Point mutations in an antibody Fv modelled against a Butyrivibrio acyl carrier protein

The target was acyl carrier protein from Butyrivibrio.

Target sequence: MKTESIFKNLLAQYCDIAPQDMKNDMRLSEDLGLSSFDLMSFLGDMEDNFDVEINPDNLASVTTISEALQLLNMAYQEA

Starting heavy (HC) and light (LC) variable domains, each numbered sequentially: VH: QVQLVQSGAELKKPGSSVKVSCKASGYTFTSYYINWVKQAPGQGLEWIGRINPDTGTTHYNQDFKDKATLTVDKSTNTAYMELSSLRSEDTAVYYCARSKIIKLDDWGQGTLVTVSS VL: DIQMTQSPSTLSASVGDRVTITCKASENVDDVLSWYQQKPGKAPKLLIYGVDDLHTGVPSRFSGSGSGTDFTLTISSLQPDDFATYYCGQSYRGRWTFGQGTKVEVK

In silico complex, binder last:
Amino acid sequence: MKTESIFKNLLAQYCDIAPQDMKNDMRLSEDLGLSSFDLMSFLGDMEDNFDVEINPDNLASVTTISEALQLLNMAYQEA
Amino acid sequence: QVQLVQSGAELKKPGSSVKVSCKASGYTFTSYYINWVKQAPGQGLEWIGRINPDTGTTHYNQDFKDKATLTVDKSTNTAYMELSSLRSEDTAVYYCARSKIIKLDDWGQGTLVTVSS
Amino acid sequence: DIQMTQSPSTLSASVGDRVTITCKASENVDDVLSWYQQKPGKAPKLLIYGVDDLHTGVPSRFSGSGSGTDFTLTISSLQPDDFATYYCGQSYRGRWTFGQGTKVEVK
């Protein structure tokens, strides 16, 4: 499974940036244009596609693609 | 056993609407998307759209955004597709299929919708 | 939209043959490519996802390869059960498009 590829394809559902053009330091709201609603929908997509549970309290500190990827990787480790 | 069981064949007149159902069983309904796919007679596959049953979020093929409406009823594990303003070119078999973003791993048996003038 | 073009449209083969079907995308689709088998009157069935990952229960004679825009489905030794129509599908950016299909028929 290519975790980063799946992650970027899910994220691209909510913005005009192609997965291959997404850079890890891009900000979800300011650079990609995700609304609060988009972010919650994207969270649901991550949970469903990766079969994980993501603590919504950790979402408040997430601003960039790399931070969202780190959140996913943390959820994987909690098996 | 994962199953997607679709409602039966429909014979419709032009200008009417139809609502096709897809009842899911054998898995956690809210953990997979439900997609809808059109196959016109003798033709290939055309994606209509999908719905995330957990969030209600929909994504549509642009060609179908004014034709199809996707909904779910989580209490009955059932997805619905409504087709409006039916025309003869809407005659096709319509499939529901569950998915993750990279695969359509289980499909319903298909529902034939025939639109005859 | 990303167009998917399959080759050939129809293929005549015998049991035991090695069968190769190609699929070309109009633009890069990463690894979000899958292959489906459909028999007359039946729904499509998933064979391969992520270019080369075999779906559960699919025989090992099926394999996938390729990258970027050029993808291949191979059946190493065709069996009687393998006469069907095959489709590639991509879901780059969460939007599905399919190839037009390749019918594999008895020679």

Every structure and binding outcome described here was predicted by computation, and none was measured.

Candidate 1. The mutation was LC G94S, in CDR-L3, where the glycine had only grazed target N9 and Q13. The candidate was a poorer predicted binder than the starting design, which remained the parent sequence. The serine variant could not be placed reliably on the target. Glycine fits tight spaces and allows backbone angles that other residues resist, so even a small side chain may have crowded the interface or strained the loop.

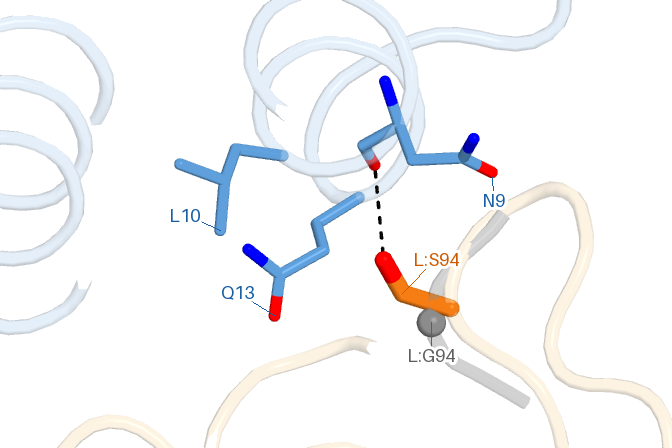
LC G94S beside target N9, L10 and Q13, with the old residue in gray, the new side chain in orange and the target residues in blue. Throughout, dashed lines are the polar contacts of just the one model drawn; a bond that most other predictions lack is treated as absent in the text.

Candidate 2. LC D31Y exchanged an aspartate in CDR-L1 that had made only marginal contact with target K2. Predicted affinity rose, and the candidate became the parent sequence. The tyrosine rested against K2, and its neighbors gained contacts too: LC D52 formed a salt bridge with K2, the backbone of LC G50 hydrogen-bonded to the same lysine, and LC D30 hydrogen-bonded to target S5. An aromatic ring offers a broad surface for the long aliphatic stem of a lysine. It may have steadied K2 where the surrounding polar groups could reach its charged tip.

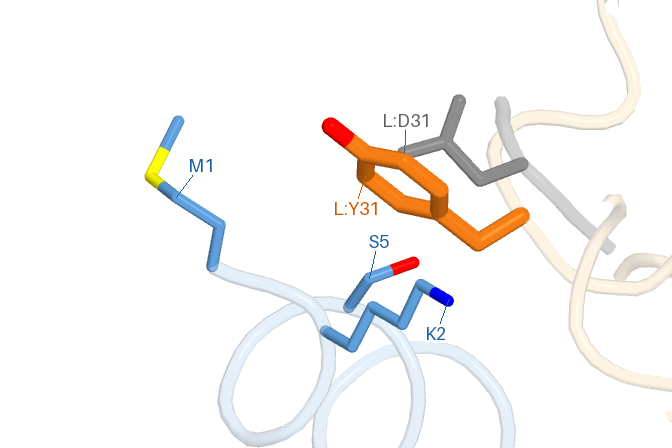
LC D31Y with target M1, K2 and S5.

Candidate 3. HC S99V altered a CDR-H3 serine that had no persistent contact with the target. The result was a much poorer predicted binder, with no dependable bound arrangement, and the mutation was dropped. Target contacts did not explain this. One possibility was that the branched valine disturbed the loop just ahead of HC K100, I101 and I102, all of which met the target in the starting design.

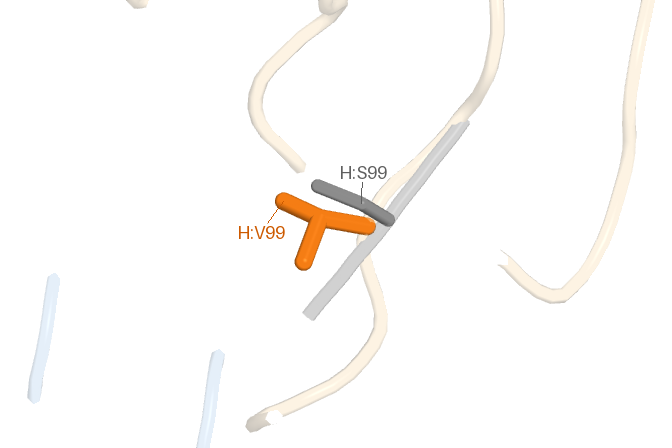
HC S99V laid onto the parent's pose, with no target residue near enough to be drawn.

Candidate 4. In CDR-L3, LC R93A replaced an arginine that had lain against target A12 and P19 and hydrogen-bonded to the backbone of target C15 and I17. Its own backbone had bonded to target N9. Predicted affinity fell sharply, and the parent sequence was kept. The alanine variant did not settle into a credible complex. Arginine combines a long stem for packing with a tip that can donate hydrogen bonds to the exposed carbonyls of a loop, and a methyl group could probably stand in for neither.

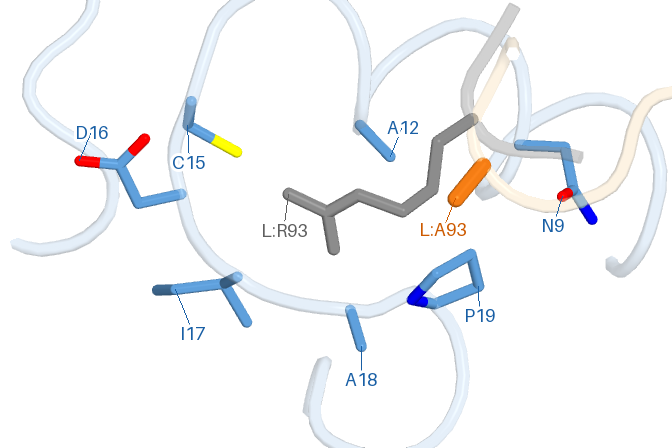
LC R93A with target N9, A12 and the stretch from C15 to P19.

Candidate 5. HC I101T changed a CDR-H3 isoleucine that had nestled against target N9, L10 and N49, with a backbone hydrogen bond to N49. This candidate was a far poorer predicted binder and was set aside. Its position on the target was too uncertain for new contacts to be assigned. Threonine keeps the branched shape of isoleucine but is shorter and more polar, so it probably filled the space among these helical residues less well.

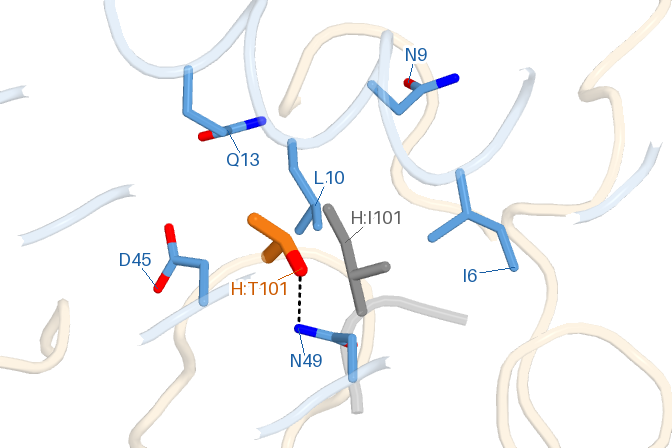
HC I101T among target I6, N9, L10, Q13, D45 and N49.

Candidate 6. The tyrosine replaced in LC Y92L, in CDR-L3, had leaned on target P19 and hydrogen-bonded to target Q20. A large fall in predicted affinity followed, so the parent sequence stood. No trustworthy binding mode emerged for the leucine variant. Aromatic rings sit well against proline, and the tyrosine hydroxyl can pair with a glutamine amide. Leucine lacks both ring and hydroxyl, and either loss could have been responsible.

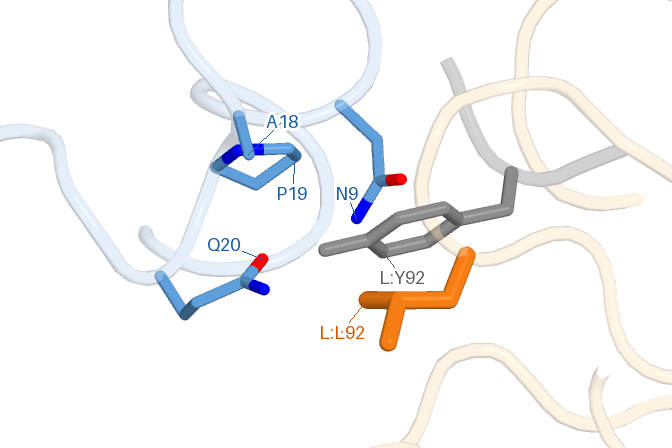
LC Y92L with target N9, A18, P19 and Q20.

Candidate 7. HC N52Y put a tyrosine in place of a CDR-H2 asparagine that had hydrogen-bonded to target D48. Predicted affinity fell steeply, and the mutation was not retained. The model gave no clear placement for the variant. A short amide is well suited to donating a hydrogen bond to a nearby carboxylate. The much larger tyrosine probably could not keep that geometry and may have crowded the target helix.

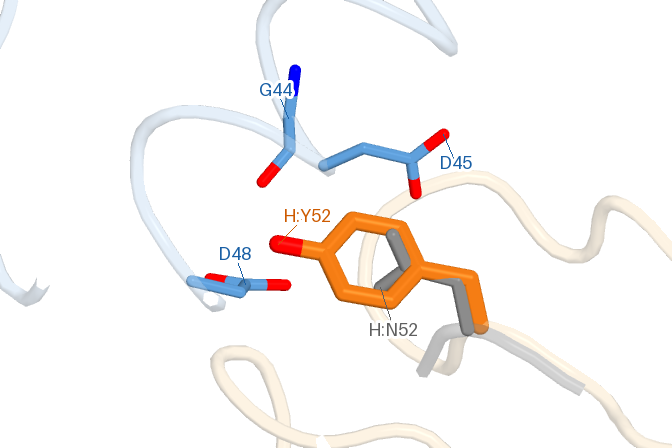
HC N52Y laid onto the parent's pose, near target G44, D45 and D48.

Candidate 8. LC R93Y returned to the arginine that had contacted target N9, A12 and P19 and reached the backbone of target C15 and I17. The candidate was a much poorer predicted binder than the parent sequence and was discarded. As with alanine, the bound arrangement was left unresolved. Since neither a small nor a large replacement served, bulk alone seemed insufficient. The site more likely depended on the flexible reach, hydrogen-bond donors or positive charge of arginine.

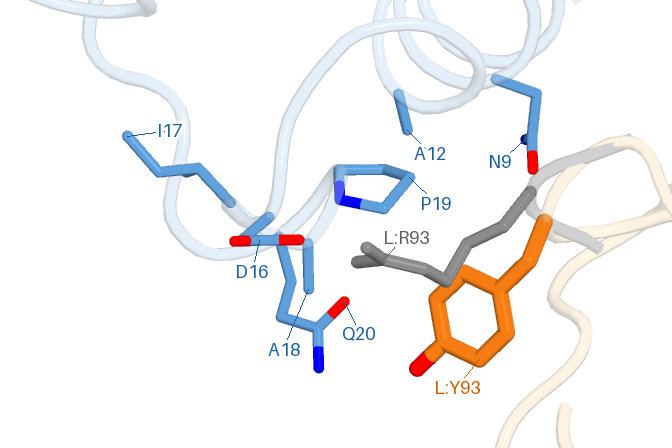
LC R93Y laid onto the parent's pose, with target N9, A12 and D16 through Q20.

Candidate 9. HC I101V trimmed a single carbon from the isoleucine lodged against target N9, L10 and N49. Predicted affinity dropped a long way, and the parent sequence was unchanged. This variant also lacked a reliable fit to the target. Valine is nonpolar, so the hydroxyl of threonine was unlikely to be the whole explanation for candidate 5. Both replacements were shorter than isoleucine, which suggested that its full length was needed here.

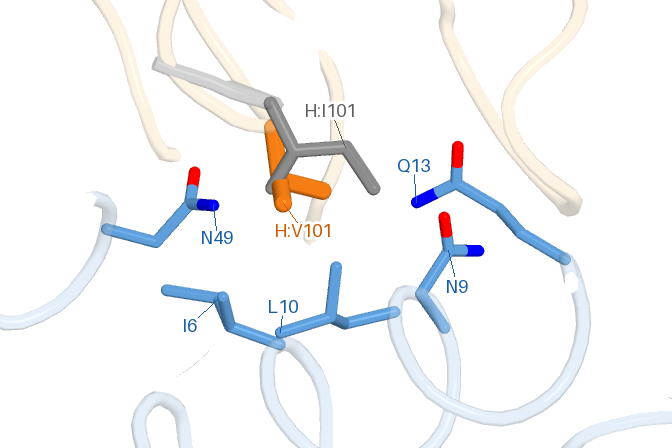
HC I101V among target I6, N9, L10, Q13 and N49.

Candidate 10. LC S91G removed the side chain of a CDR-L3 serine that had just brushed target N9. It gave a far poorer predicted binder, for which no convincing complex was obtained, and it was not carried forward. So faint a contact could hardly account for the loss. Glycine may instead have loosened the loop that presented LC Y92 and R93 to the target.

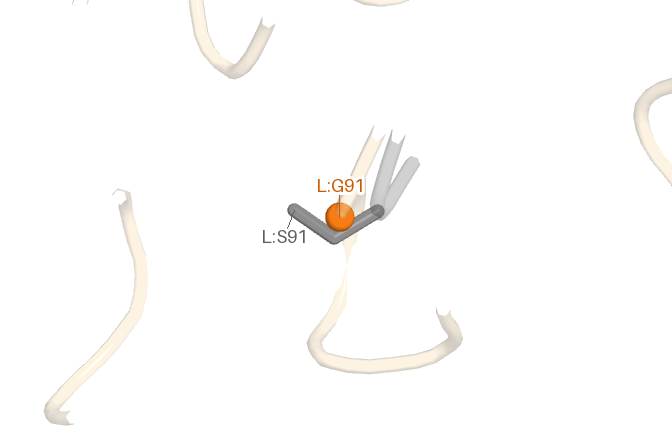
LC S91G laid onto the parent's pose, where no target residue lies close enough to be shown.

Candidate 11. In CDR-H2, HC H59T replaced a histidine that had rested on target Q13. Predicted affinity fell heavily, and the histidine was kept. How the threonine variant would sit on the target remained unclear. The flat imidazole ring can lie along a glutamine side chain, whereas the shorter, branched threonine probably could not cover the same surface.

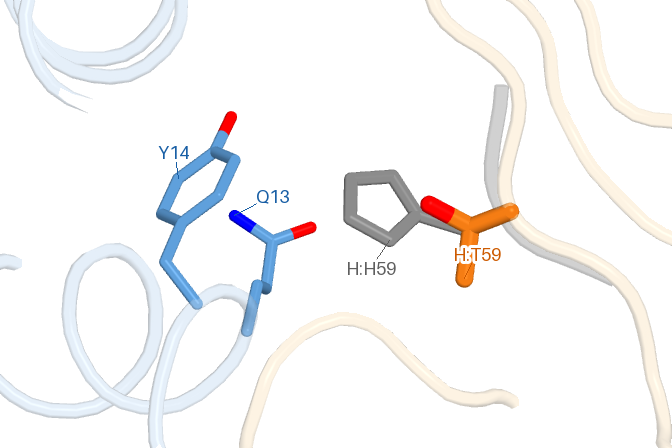
HC H59T laid onto the parent's pose, beside target Q13 and Y14.

Candidate 12. HC S31N changed a CDR-H1 serine that had been in slight contact with target D48. Predicted affinity was essentially unchanged, and the parent sequence stayed as it was. The asparagine likewise only skimmed D48. Although an amide can hydrogen-bond to aspartate, this position appeared too peripheral for an exchange of small polar residues to matter.

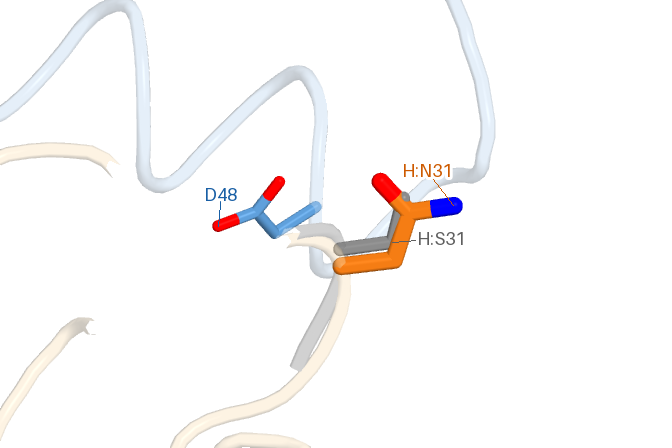
HC S31N next to target D48.

Candidate 13. LC V32L lengthened a CDR-L1 valine that had sat against target N9. The candidate was a much better predicted binder and became the parent sequence, now carrying both LC D31Y and LC V32L. The leucine kept the contact with N9, and LC Y92 came to rest on that asparagine as well. Although asparagine is polar, its methylene group and flat amide offer surfaces for close packing. The extra reach of leucine probably tightened the fit of the LC loops around it.

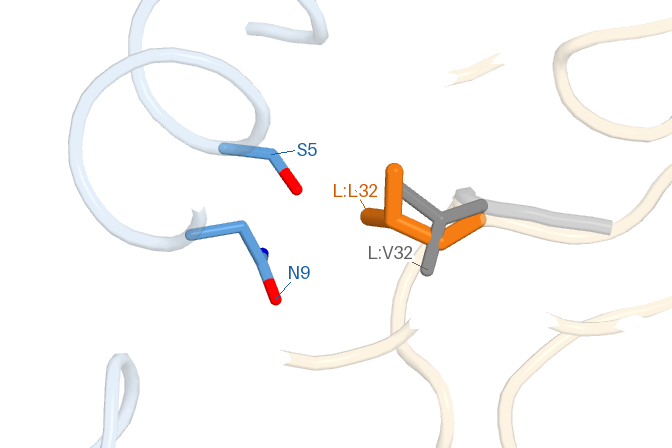
LC V32L with target S5 and N9.

Candidate 14. HC Y33F removed the hydroxyl from a CDR-H1 tyrosine that had hydrogen-bonded to target D45 and N49. Predicted affinity fell far below that of the parent sequence, which was retained. The phenylalanine lay against target L10 and D45 but made neither hydrogen bond. HC N52 gained a hydrogen bond to D45, while LC Y92 lost its packing against target N9. With the ring preserved, the result pointed to the hydroxyl as the important feature, and the new contacts apparently did not compensate for it.

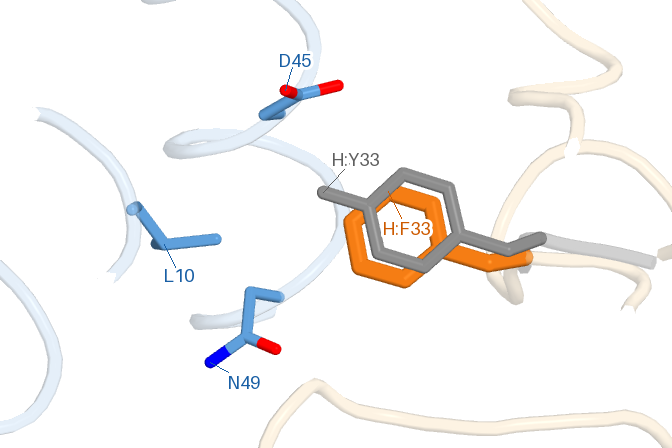
HC Y33F with target L10, D45 and N49.

Candidate 15. LC L32A shortened the leucine that had pressed against target N9. This made a much poorer predicted binder, and the leucine stayed. Alanine scarcely reached N9. The backbones of LC S91 and G94 gained hydrogen bonds to that residue, but HC I101 and LC Y92 no longer packed against it, and LC Y92 also lost its hydrogen bond to target Q20. Together with the valine result, this suggested that a larger nonpolar side chain at LC position 32 supported a whole cluster of contacts around N9.

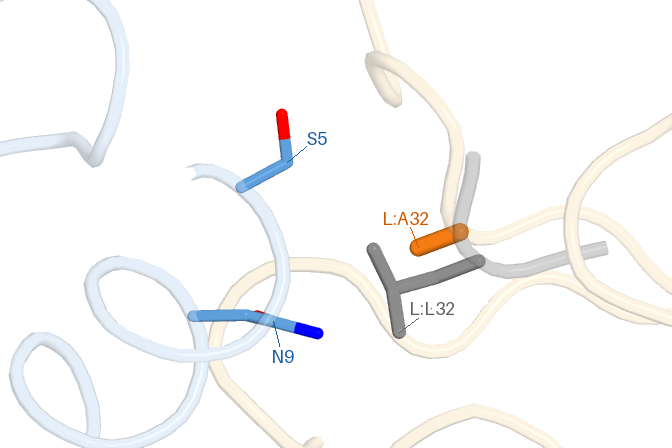
LC L32A with target S5 and N9.

The best design overall was candidate 13, which differed from the start by LC D31Y and LC V32L. It was a far better predicted binder than the starting design, although its interface was modelled with only moderate confidence.

Final sequence: VH: QVQLVQSGAELKKPGSSVKVSCKASGYTFTSYYINWVKQAPGQGLEWIGRINPDTGTTHYNQDFKDKATLTVDKSTNTAYMELSSLRSEDTAVYYCARSKIIKLDDWGQGTLVTVSS VL: DIQMTQSPSTLSASVGDRVTITCKASENVDYLLSWYQQKPGKAPKLLIYGVDDLHTGVPSRFSGSGSGTDFTLTISSLQPDDFATYYCGQSYRGRWTFGQGTKVEVK

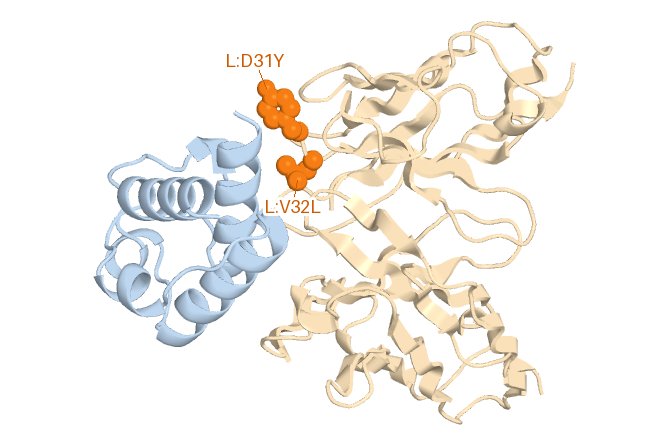
The whole final complex, with the target in pale blue, the binder in pale orange and the side chains that differ from the start as orange spheres.

For this target, the predictions favored close packing around N9, with leucine at LC 32, tyrosine at LC 92 and a full-length isoleucine at HC 101, which also met target L10 and N49. At target K2 they favored an aromatic ring at LC 31, accompanied in the final model by salt bridges from LC D52 and D53. Arginine was preferred at LC 93 to reach the backbone of the target's C15 to I17 loop, and histidine at HC 59 to cover target Q13. The helix bearing target D45, D48 and N49 called for well-placed hydrogen bonds from the hydroxyl of HC Y33 and the compact amide of HC N52. HC K100 also formed a salt bridge with target D51, but its contribution was not tested.

The predictions disfavored shortening the side chains around target N9, removing hydrogen-bonding groups from LC 92, LC 93 or HC 33, and putting a bulky ring at HC 52. They also favored leaving HC S99, LC S91 and LC G94 alone, since residues with little or no target contact may still have set the shape of the binding loops.